Scientist: The target is an AraC family transcriptional regulator from Sapientia aquatica: MGAPMQTELKRMQTFRVAGLAVRTKNSDEFDPTKAQIPNLWNAVFTTKALEKIPNQPVSKAVYAVYSHYESDASGEYDLTVGALIDEPSSEFRYVDICPGDYLVFQARGELPAALIQTWGKIWAYFVQRPELVRSFQTDFEHYVGAQAVDVYIGITSNT

The starting minibinder is: FDTEKIKKIAKSKPKVEKIASILENKYKGDKEKFLKVFKKFLKKLLDTDDDEDIKKLLEEVLKE

Predicted complex (target, then binder):
């Protein structure tokens, strides 16, 4: 259980991530014969895709962007794993982060444990706060360091 | 990151969300029951790399 969940509300401007991508759904990823995301990550590193992305910022941080949701967490979505890009590239697929409000959750410590714990806390956080609604437009993981991932969850504004 | 760590990182979000969605359906808005059981699954995910252990625990919970 531990201390209260550390989260911060941030209004994000759009930005672009280029890299490799798959379309999948969580039920397929839970089945090792259908899972695509492990192979996607492996491909990012074995092909050295991050080094080939042009116009990268000084920091070569990895981003994992969940986008193009069919519905909610149970439907299909795209995952793009890559790096920031300033301008369009014909060589790489890309995704634009939806501008708007995000809740930011910090995963700190040895991976994957810290990330598993953080996604668990995220889900519990929203279950306990039904007035907060995930937008399911874009969510992303910003790999800040070897033991640091910031997880951004898009939310809708109450009307 | 080595190959095995990369694979486990890749599975973190999908596993957690799939388990959570199953438990939410099982307990249909009973927040206390959901959170109690979900915490058991999170601990199990942290303690083991074997998906079959997770699947067996899910089967036991769904029989209740």
């Amino acid at each position: 259980m531990g201390a209260p969940m550390q989260t911060e509300l941030k209004r994000m401007q759009t930005f672009r991530v280029a890299g490799l991508a798959v379309r999948t759904k969580n039920s397929d990823e839970f089945d090792p014969t259908k899972a695509q995301i492990p192979n996607l990550w492996n491909a990012v590193f074995t092909t050295k895709a991050l080094e080939k992305i042009p116009n990268q910022p000084v920091s070569k941080a990895v981003y994992a962007v969940y986008s193009h949701y069919e519905s909610d967490a149970s439907g299909e979505y795209d995952l793009t794993v890559g790096a920031l890009i300033d301008e369009p590239s014909s060589e790489f697929r890309y995704v634009d982060i939806c501008p708007g409000d995000y809740l930011v959750f910090q995963a700190r410590g040895e991976l994957p444990a810290a990330l598993i714990q953080t996604w668990g806390k995220i889900w519990a956080y929203f279950v306990q706060r039904p007035e907060l609604v995930r937008s399911f437009q874009t969510d992303f993981e910003h790999y800040v360091g070897a033991q640091a991932v910031d997880v951004y969850i898009g939310i809708t504004s109450n009307t | 990151f080595d190959t095995e760590k990369i694979k486990k990182i890749a599975k973190s979000k999908p596993k957690v969300e799939k388990i959570a969605s199953i438990l939410e359906n099982k307990y249909k808005g009973d927040k206390e029951k959901f959170l109690k059981v979900f915490k058991k699954f999170l601990k199990k995910l942290l303690d083991t790399d074997d998906d079959e252990d997770i699947k067996k625990l899910l089967e036991e919970v769904l029989k209740e």

Colleague: All structures and binding outcomes here are computed, with no experimental backing.

Scientist: With I19L and F34I, is the binder predicted to hold on as well as before?

Colleague: No, far less well, so the starting design remains the current lead. In binder helix 1, Leu19 loses isoleucine's contact with target Phe30. In helix 2, Ile34 meets target Trp123 instead of Val127. Both stay hydrophobic, so shape probably matters.

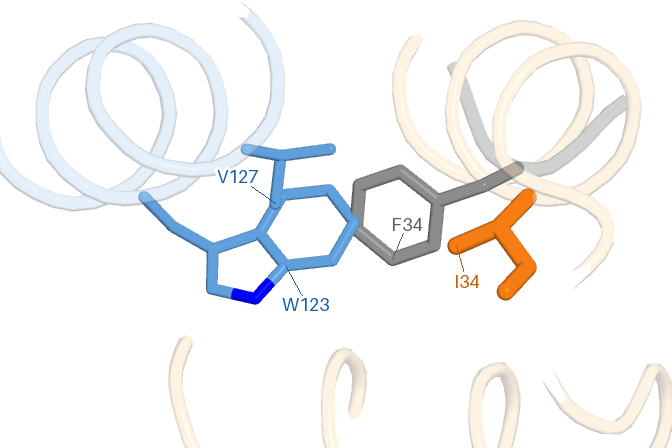
F34I beside target Trp123 and Val127, with the old side chain gray, the new one orange and target residues blue. Throughout, dashed lines are the polar contacts of just the one model drawn; the text counts only contacts that most of the models share.

Scientist: Rate K11L with K18G: predicted to help, hurt or do neither?

Colleague: It helps, and becomes the current lead. Binder Leu11 keeps lysine's contact with target Pro38, while Gly18 gives up packing against target Ser27 and only grazes Asn26 and Phe30. Shedding charged side chains may suit this partly nonpolar patch, though neither mutation is tested alone.

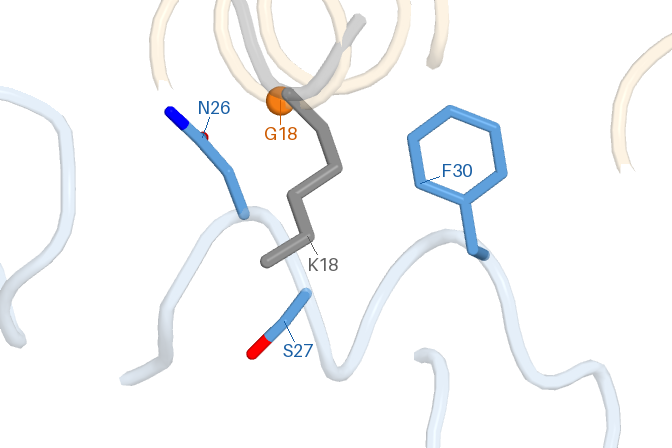
K18G near target Asn26, Ser27 and Phe30.

Scientist: Are K8M and L46I likely to harm binding?

Colleague: Yes, likely harmful. Binder Met8 still touches target Pro112, and Ile46 keeps leucine's partners, target Ala113, Ile116 and Gln117. The contacts don't explain the drop.

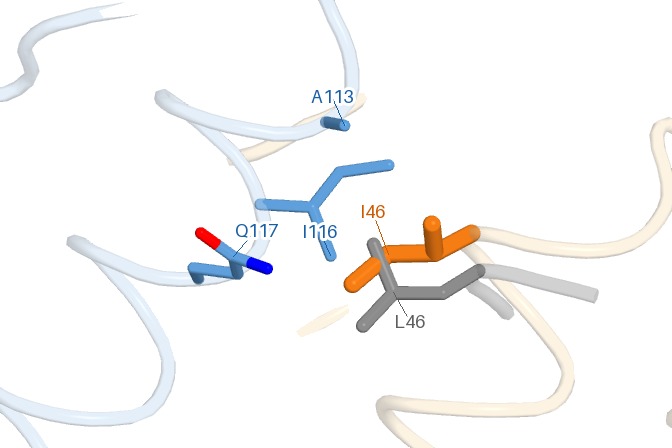
L46I beside target Ala113, Ile116 and Gln117.

Scientist: Does the K8D, F34Y mutant outperform the current lead in predicted binding?

Colleague: No, it underperforms. Binder Asp8 and Tyr34 retain target Pro112 and Val127 respectively, though binder Lys31 loses Val127. Lys8's positive charge or Phe34's plain ring may matter, but the effects can't be separated.

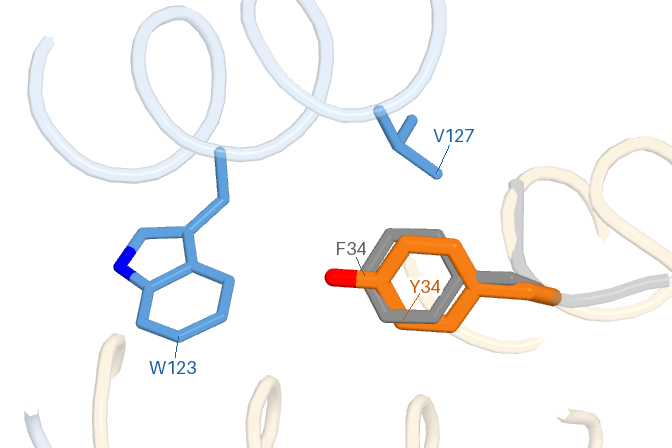
F34Y near target Trp123 and Val127.

Scientist: Claim: the I9T, K15M mutant and the current lead are predicted to bind about equally. True or false?

Colleague: True, so the lead stays. The smaller binder Thr9 keeps target Leu111 and Pro112 but no longer reaches Tyr143. Met15 adds target Glu29 to lysine's contact with Phe30. These changes may be minor or may offset each other.

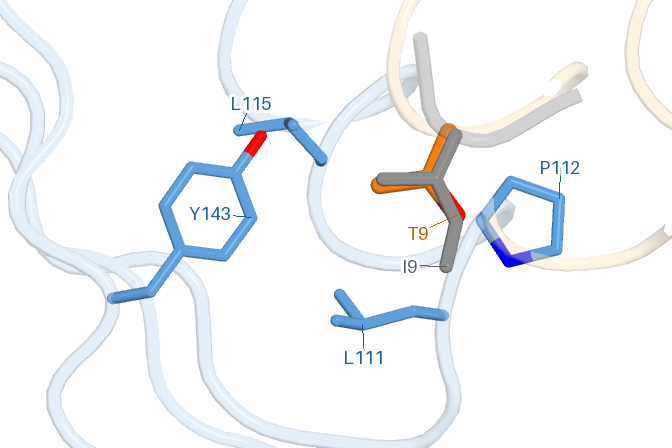
I9T among target Leu111, Pro112, Leu115 and Tyr143.

Scientist: Do E24R and K31R make the modelled binder less sticky?

Colleague: No, equally sticky. Binder Arg24 rests against target Trp123 and Val127, which glutamate only brushed. Arg31 keeps target Val127 and adds Pro130. The extra reach brings no evident gain.

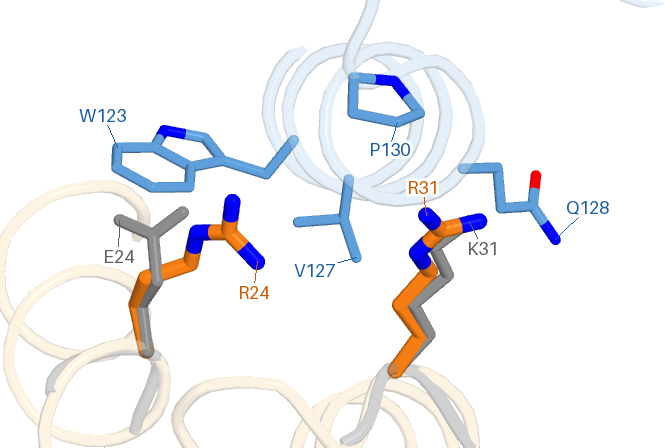
K31R and E24R near target Trp123, Val127, Gln128 and Pro130.

Scientist: With K31E and L35M, is the predicted hold as good as the current lead's?

Colleague: Yes, just as good. Binder Glu31 keeps target Val127 and picks up Gln128, while Met35 loses Gln128 but retains Ala124. Position 31 seems to accept either charge.

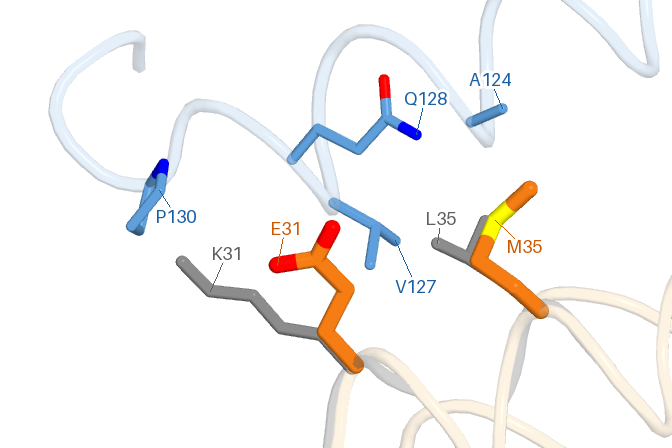
K31E and L35M near target Ala124, Val127, Gln128 and Pro130.

Scientist: How do the predictions rate K15R with G18Q?

Colleague: Neutral. Binder Arg15 lies against target Phe30, as lysine does. Gln18 packs with target Asn26, Ser27 and Phe30 and hydrogen-bonds to Ser27's backbone, while binder Ile9 loses target Tyr143. Glycine is apparently not essential at 18.

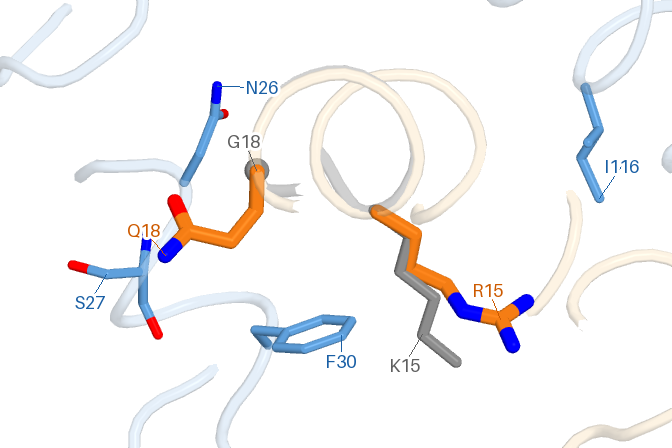
G18Q and K15R with target Asn26, Ser27, Phe30 and Ile116.

Scientist: Would you expect E17A and L46Y to harm binding?

Colleague: Yes, they're likely harmful. Binder Glu17 hydrogen-bonds to target Asn26 and Trp123 and forms a salt bridge with Arg134. Alanine can do neither, and also loses target Trp119. Binder Tyr46 loses leucine's contact with target Ile116. Either mutation could account for the decline.

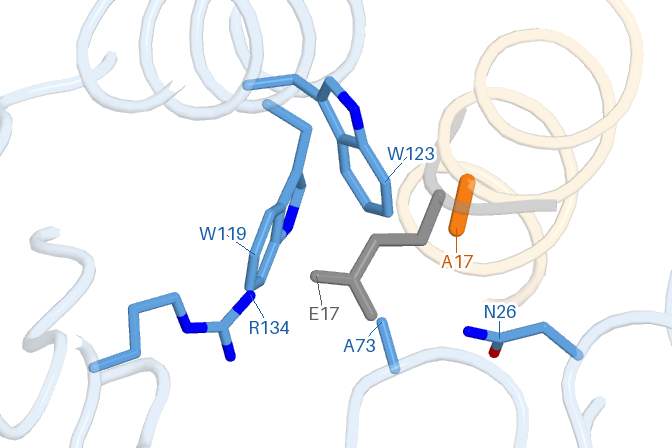
E17A among target Asn26, Ala73, Trp119, Trp123 and Arg134.

Scientist: Does the A20L, E24K mutant beat the current lead in computed binding?

Colleague: No, it falls far behind. Binder Leu20 meets target Trp123 as alanine does, but Lys24 loses glutamate's faint contacts, and binder Glu17 loses target Trp119. Since arginine is tolerated at 24, I suspect leucine crowds Trp123.

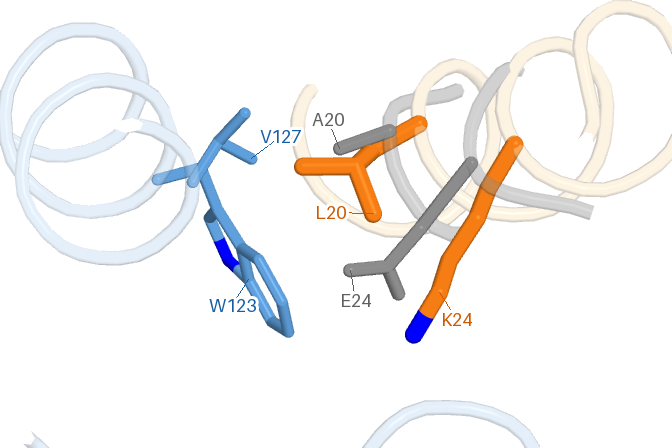
A20L and E24K beside target Trp123 and Val127.

Scientist: True or false: F1K with L42M leaves predicted binding about equal?

Colleague: True. Binder residue 1 has no lasting target contact either way. Met42 keeps target Gly120 and adds Ile116, which binder Val16 loses, perhaps an even trade.

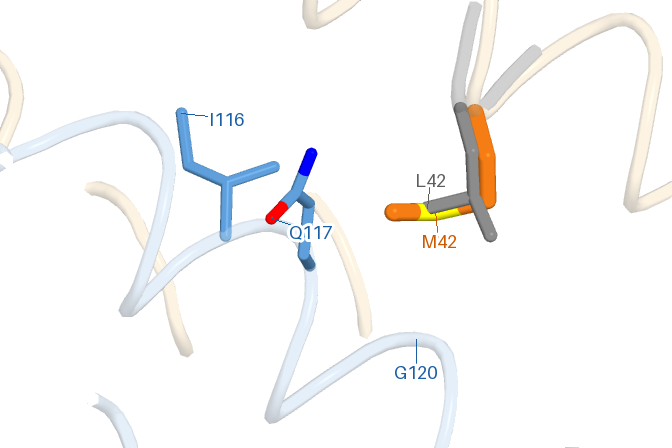
L42M near target Ile116, Gln117 and Gly120.

Scientist: Is the G18N, F38Y mutant predicted to be less sticky?

Colleague: No, equally sticky. Binder Asn18 fills in against target Asn26, Ser27 and Phe30. Tyr38 hydrogen-bonds to target Gly120's backbone but gives up phenylalanine's packing with Trp123, so gains and losses may cancel.

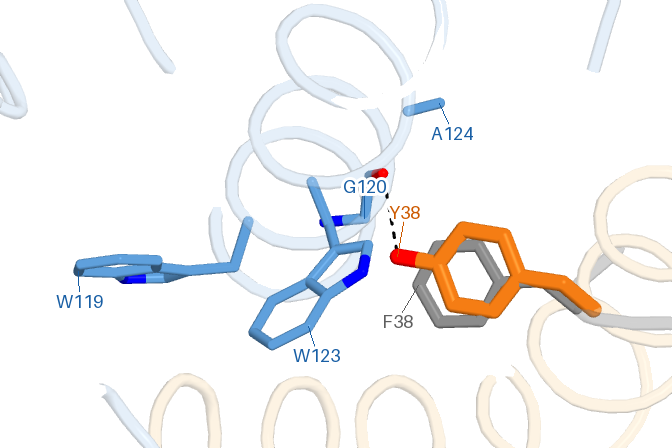
F38Y among target Trp119, Gly120, Trp123 and Ala124.

Scientist: With A10L and K31F, does the modelled binder hold on as well?

Colleague: No, much less well. Binder Ala10 nestles against target Trp41, whereas leucine only skims Trp41 and Tyr143. Binder Ile6 and Lys8 also lose target Phe45 and Pro112. Phe31 keeps target Val127 and adds Gln128. Bulk at 10 may displace helix 1, though Phe31 could contribute.

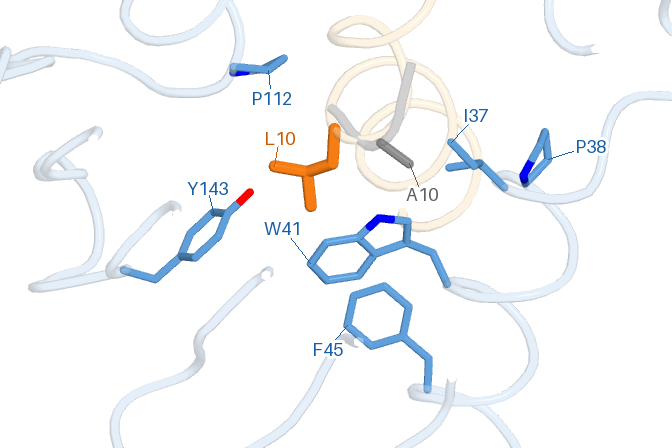
A10L among target Ile37, Pro38, Trp41, Phe45, Pro112 and Tyr143.

Scientist: Should P14Q with L35Y help, hurt or be neutral?

Colleague: It's predicted to hurt. Binder Gln14 keeps proline's partners, target Asn26 and Glu29, adds Ile37 and hydrogen-bonds to Tyr77. Tyr35 keeps target Ala124 and Gln128, adds Val127 and hydrogen-bonds to Ala124's backbone. Binder Ile9 loses target Tyr143, but the contacts offer no clear explanation.

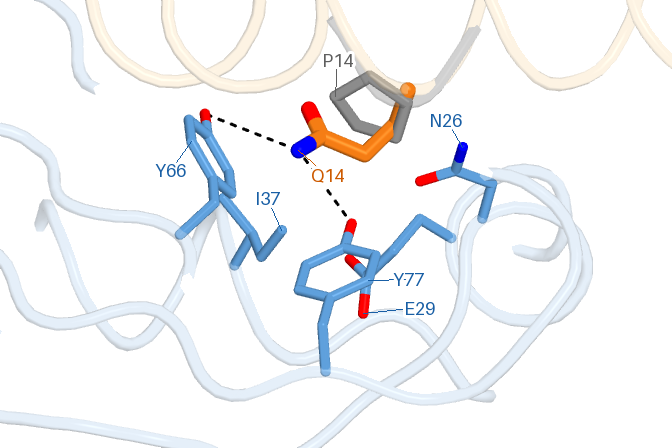
P14Q among target Asn26, Glu29, Ile37, Tyr66 and Tyr77.

Scientist: Are P14A and K15H likely to be harmful to binding?

Colleague: No, likely beneficial, and this mutant becomes the current lead. Binder Ala14 keeps target Asn26 and Glu29. His15 retains Phe30 and adds a hydrogen bond to Glu29's backbone, while binder Leu11 gains target Glu29 and Ile37. Replacing a mid-helix proline with small, helix-friendly alanine may seat helix 1 better, but histidine could matter as much.

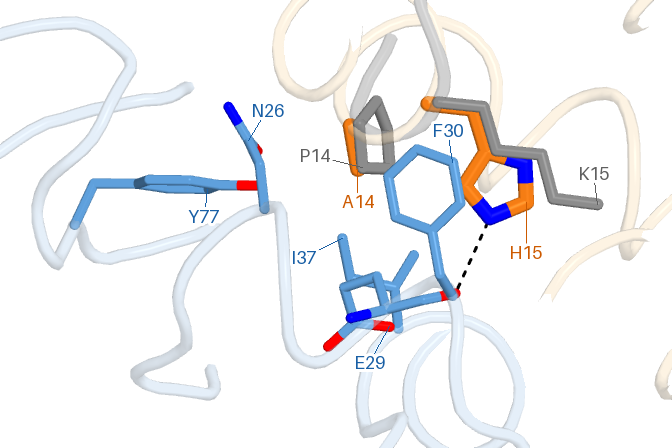
P14A and K15H near target Asn26, Glu29, Phe30, Ile37 and Tyr77.

Scientist: Is the I9W, L42F mutant expected to outperform that lead?

Colleague: No, it underperforms. Binder Trp9 adds target Trp41 and Leu115, and Phe42 adds Ile116 and Gln117. However, binder Val16 and Leu45 lose target Ile116, and Leu46 loses Ala113. The larger rings may prop their neighbors away.

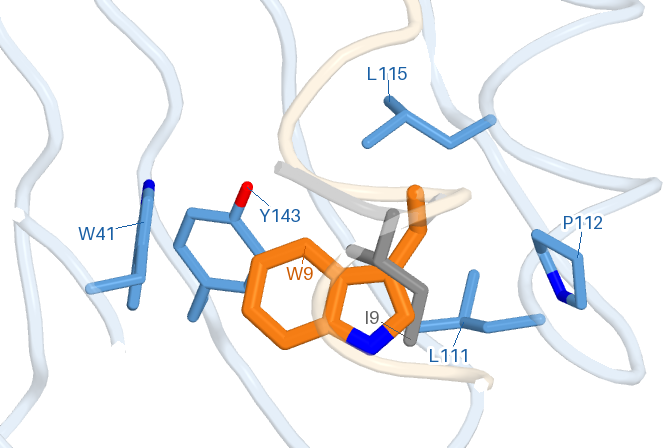
I9W among target Trp41, Leu111, Pro112, Leu115 and Tyr143.

Scientist: Claim: A10G with I54A leaves predicted binding about equal. True or false?

Colleague: True, so the lead stays. Binder Gly10 only brushes target Ile37, Trp41 and Tyr66, while binder Ile6 picks up Trp41. In helix 3, Ala54 still reaches target Phe30. Both sites seem to tolerate shrinking.

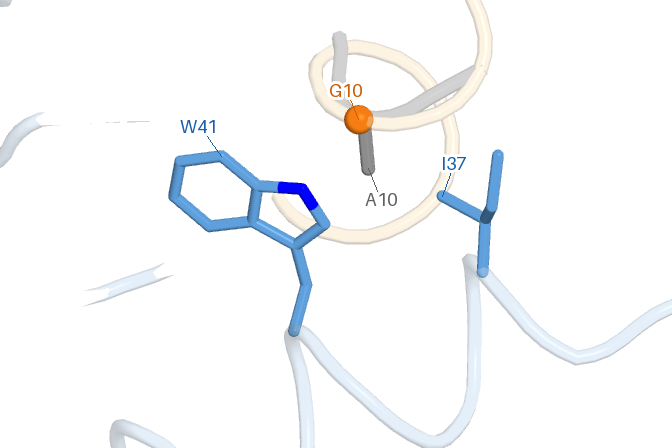
A10G beside target Ile37 and Trp41.

Scientist: Which design comes out best overall?

Colleague: The one carrying K11L, P14A, K15H and K18G, predicted to bind far better than the start: FDTEKIKKIALSKAHVEGIASILENKYKGDKEKFLKVFKKFLKKLLDTDDDEDIKKLLEEVLKE

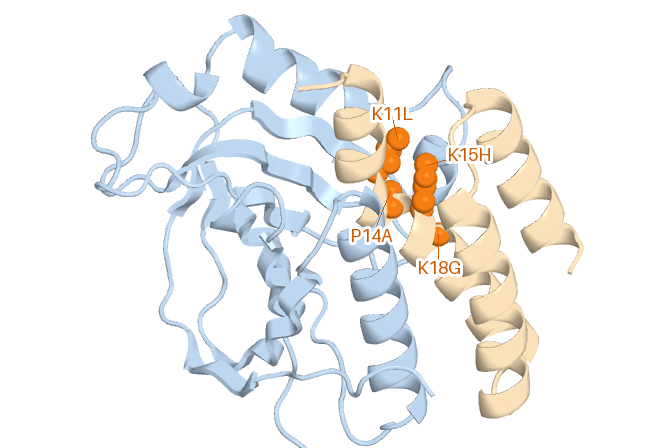
The final complex, with the target pale blue, the binder pale orange and side chains that differ from the start as orange spheres.

Scientist: What does this target want from a binder?

Colleague: The predictions favor closely fitting, largely nonpolar surfaces, though paired mutations leave individual roles uncertain. In binder helix 1, they favor Ile9 by target Leu111 and Pro112, Leu11 by Ile37 and Pro38, and His15 and Ile19 against Phe30. Small residues suit binder positions 10, 14 and 20, facing target Trp41, Glu29 and Trp123 respectively. Binder Glu17 supplies a salt bridge to target Arg134, and Lys8 looks worth keeping.

In helix 2, they favor binder Phe34 against target Val127, Phe38 or tyrosine over Gly120, leucine or methionine at 42, and Leu46 against Ile116. Binder positions 18, 24 and 31 accept several polar side chains.

They argue against bulk at 10 and 20, larger rings at 9, 35 and 42, and swaps at 19, 34 and 46, even conservative ones. Extra contacts alone don't ensure better predicted binding.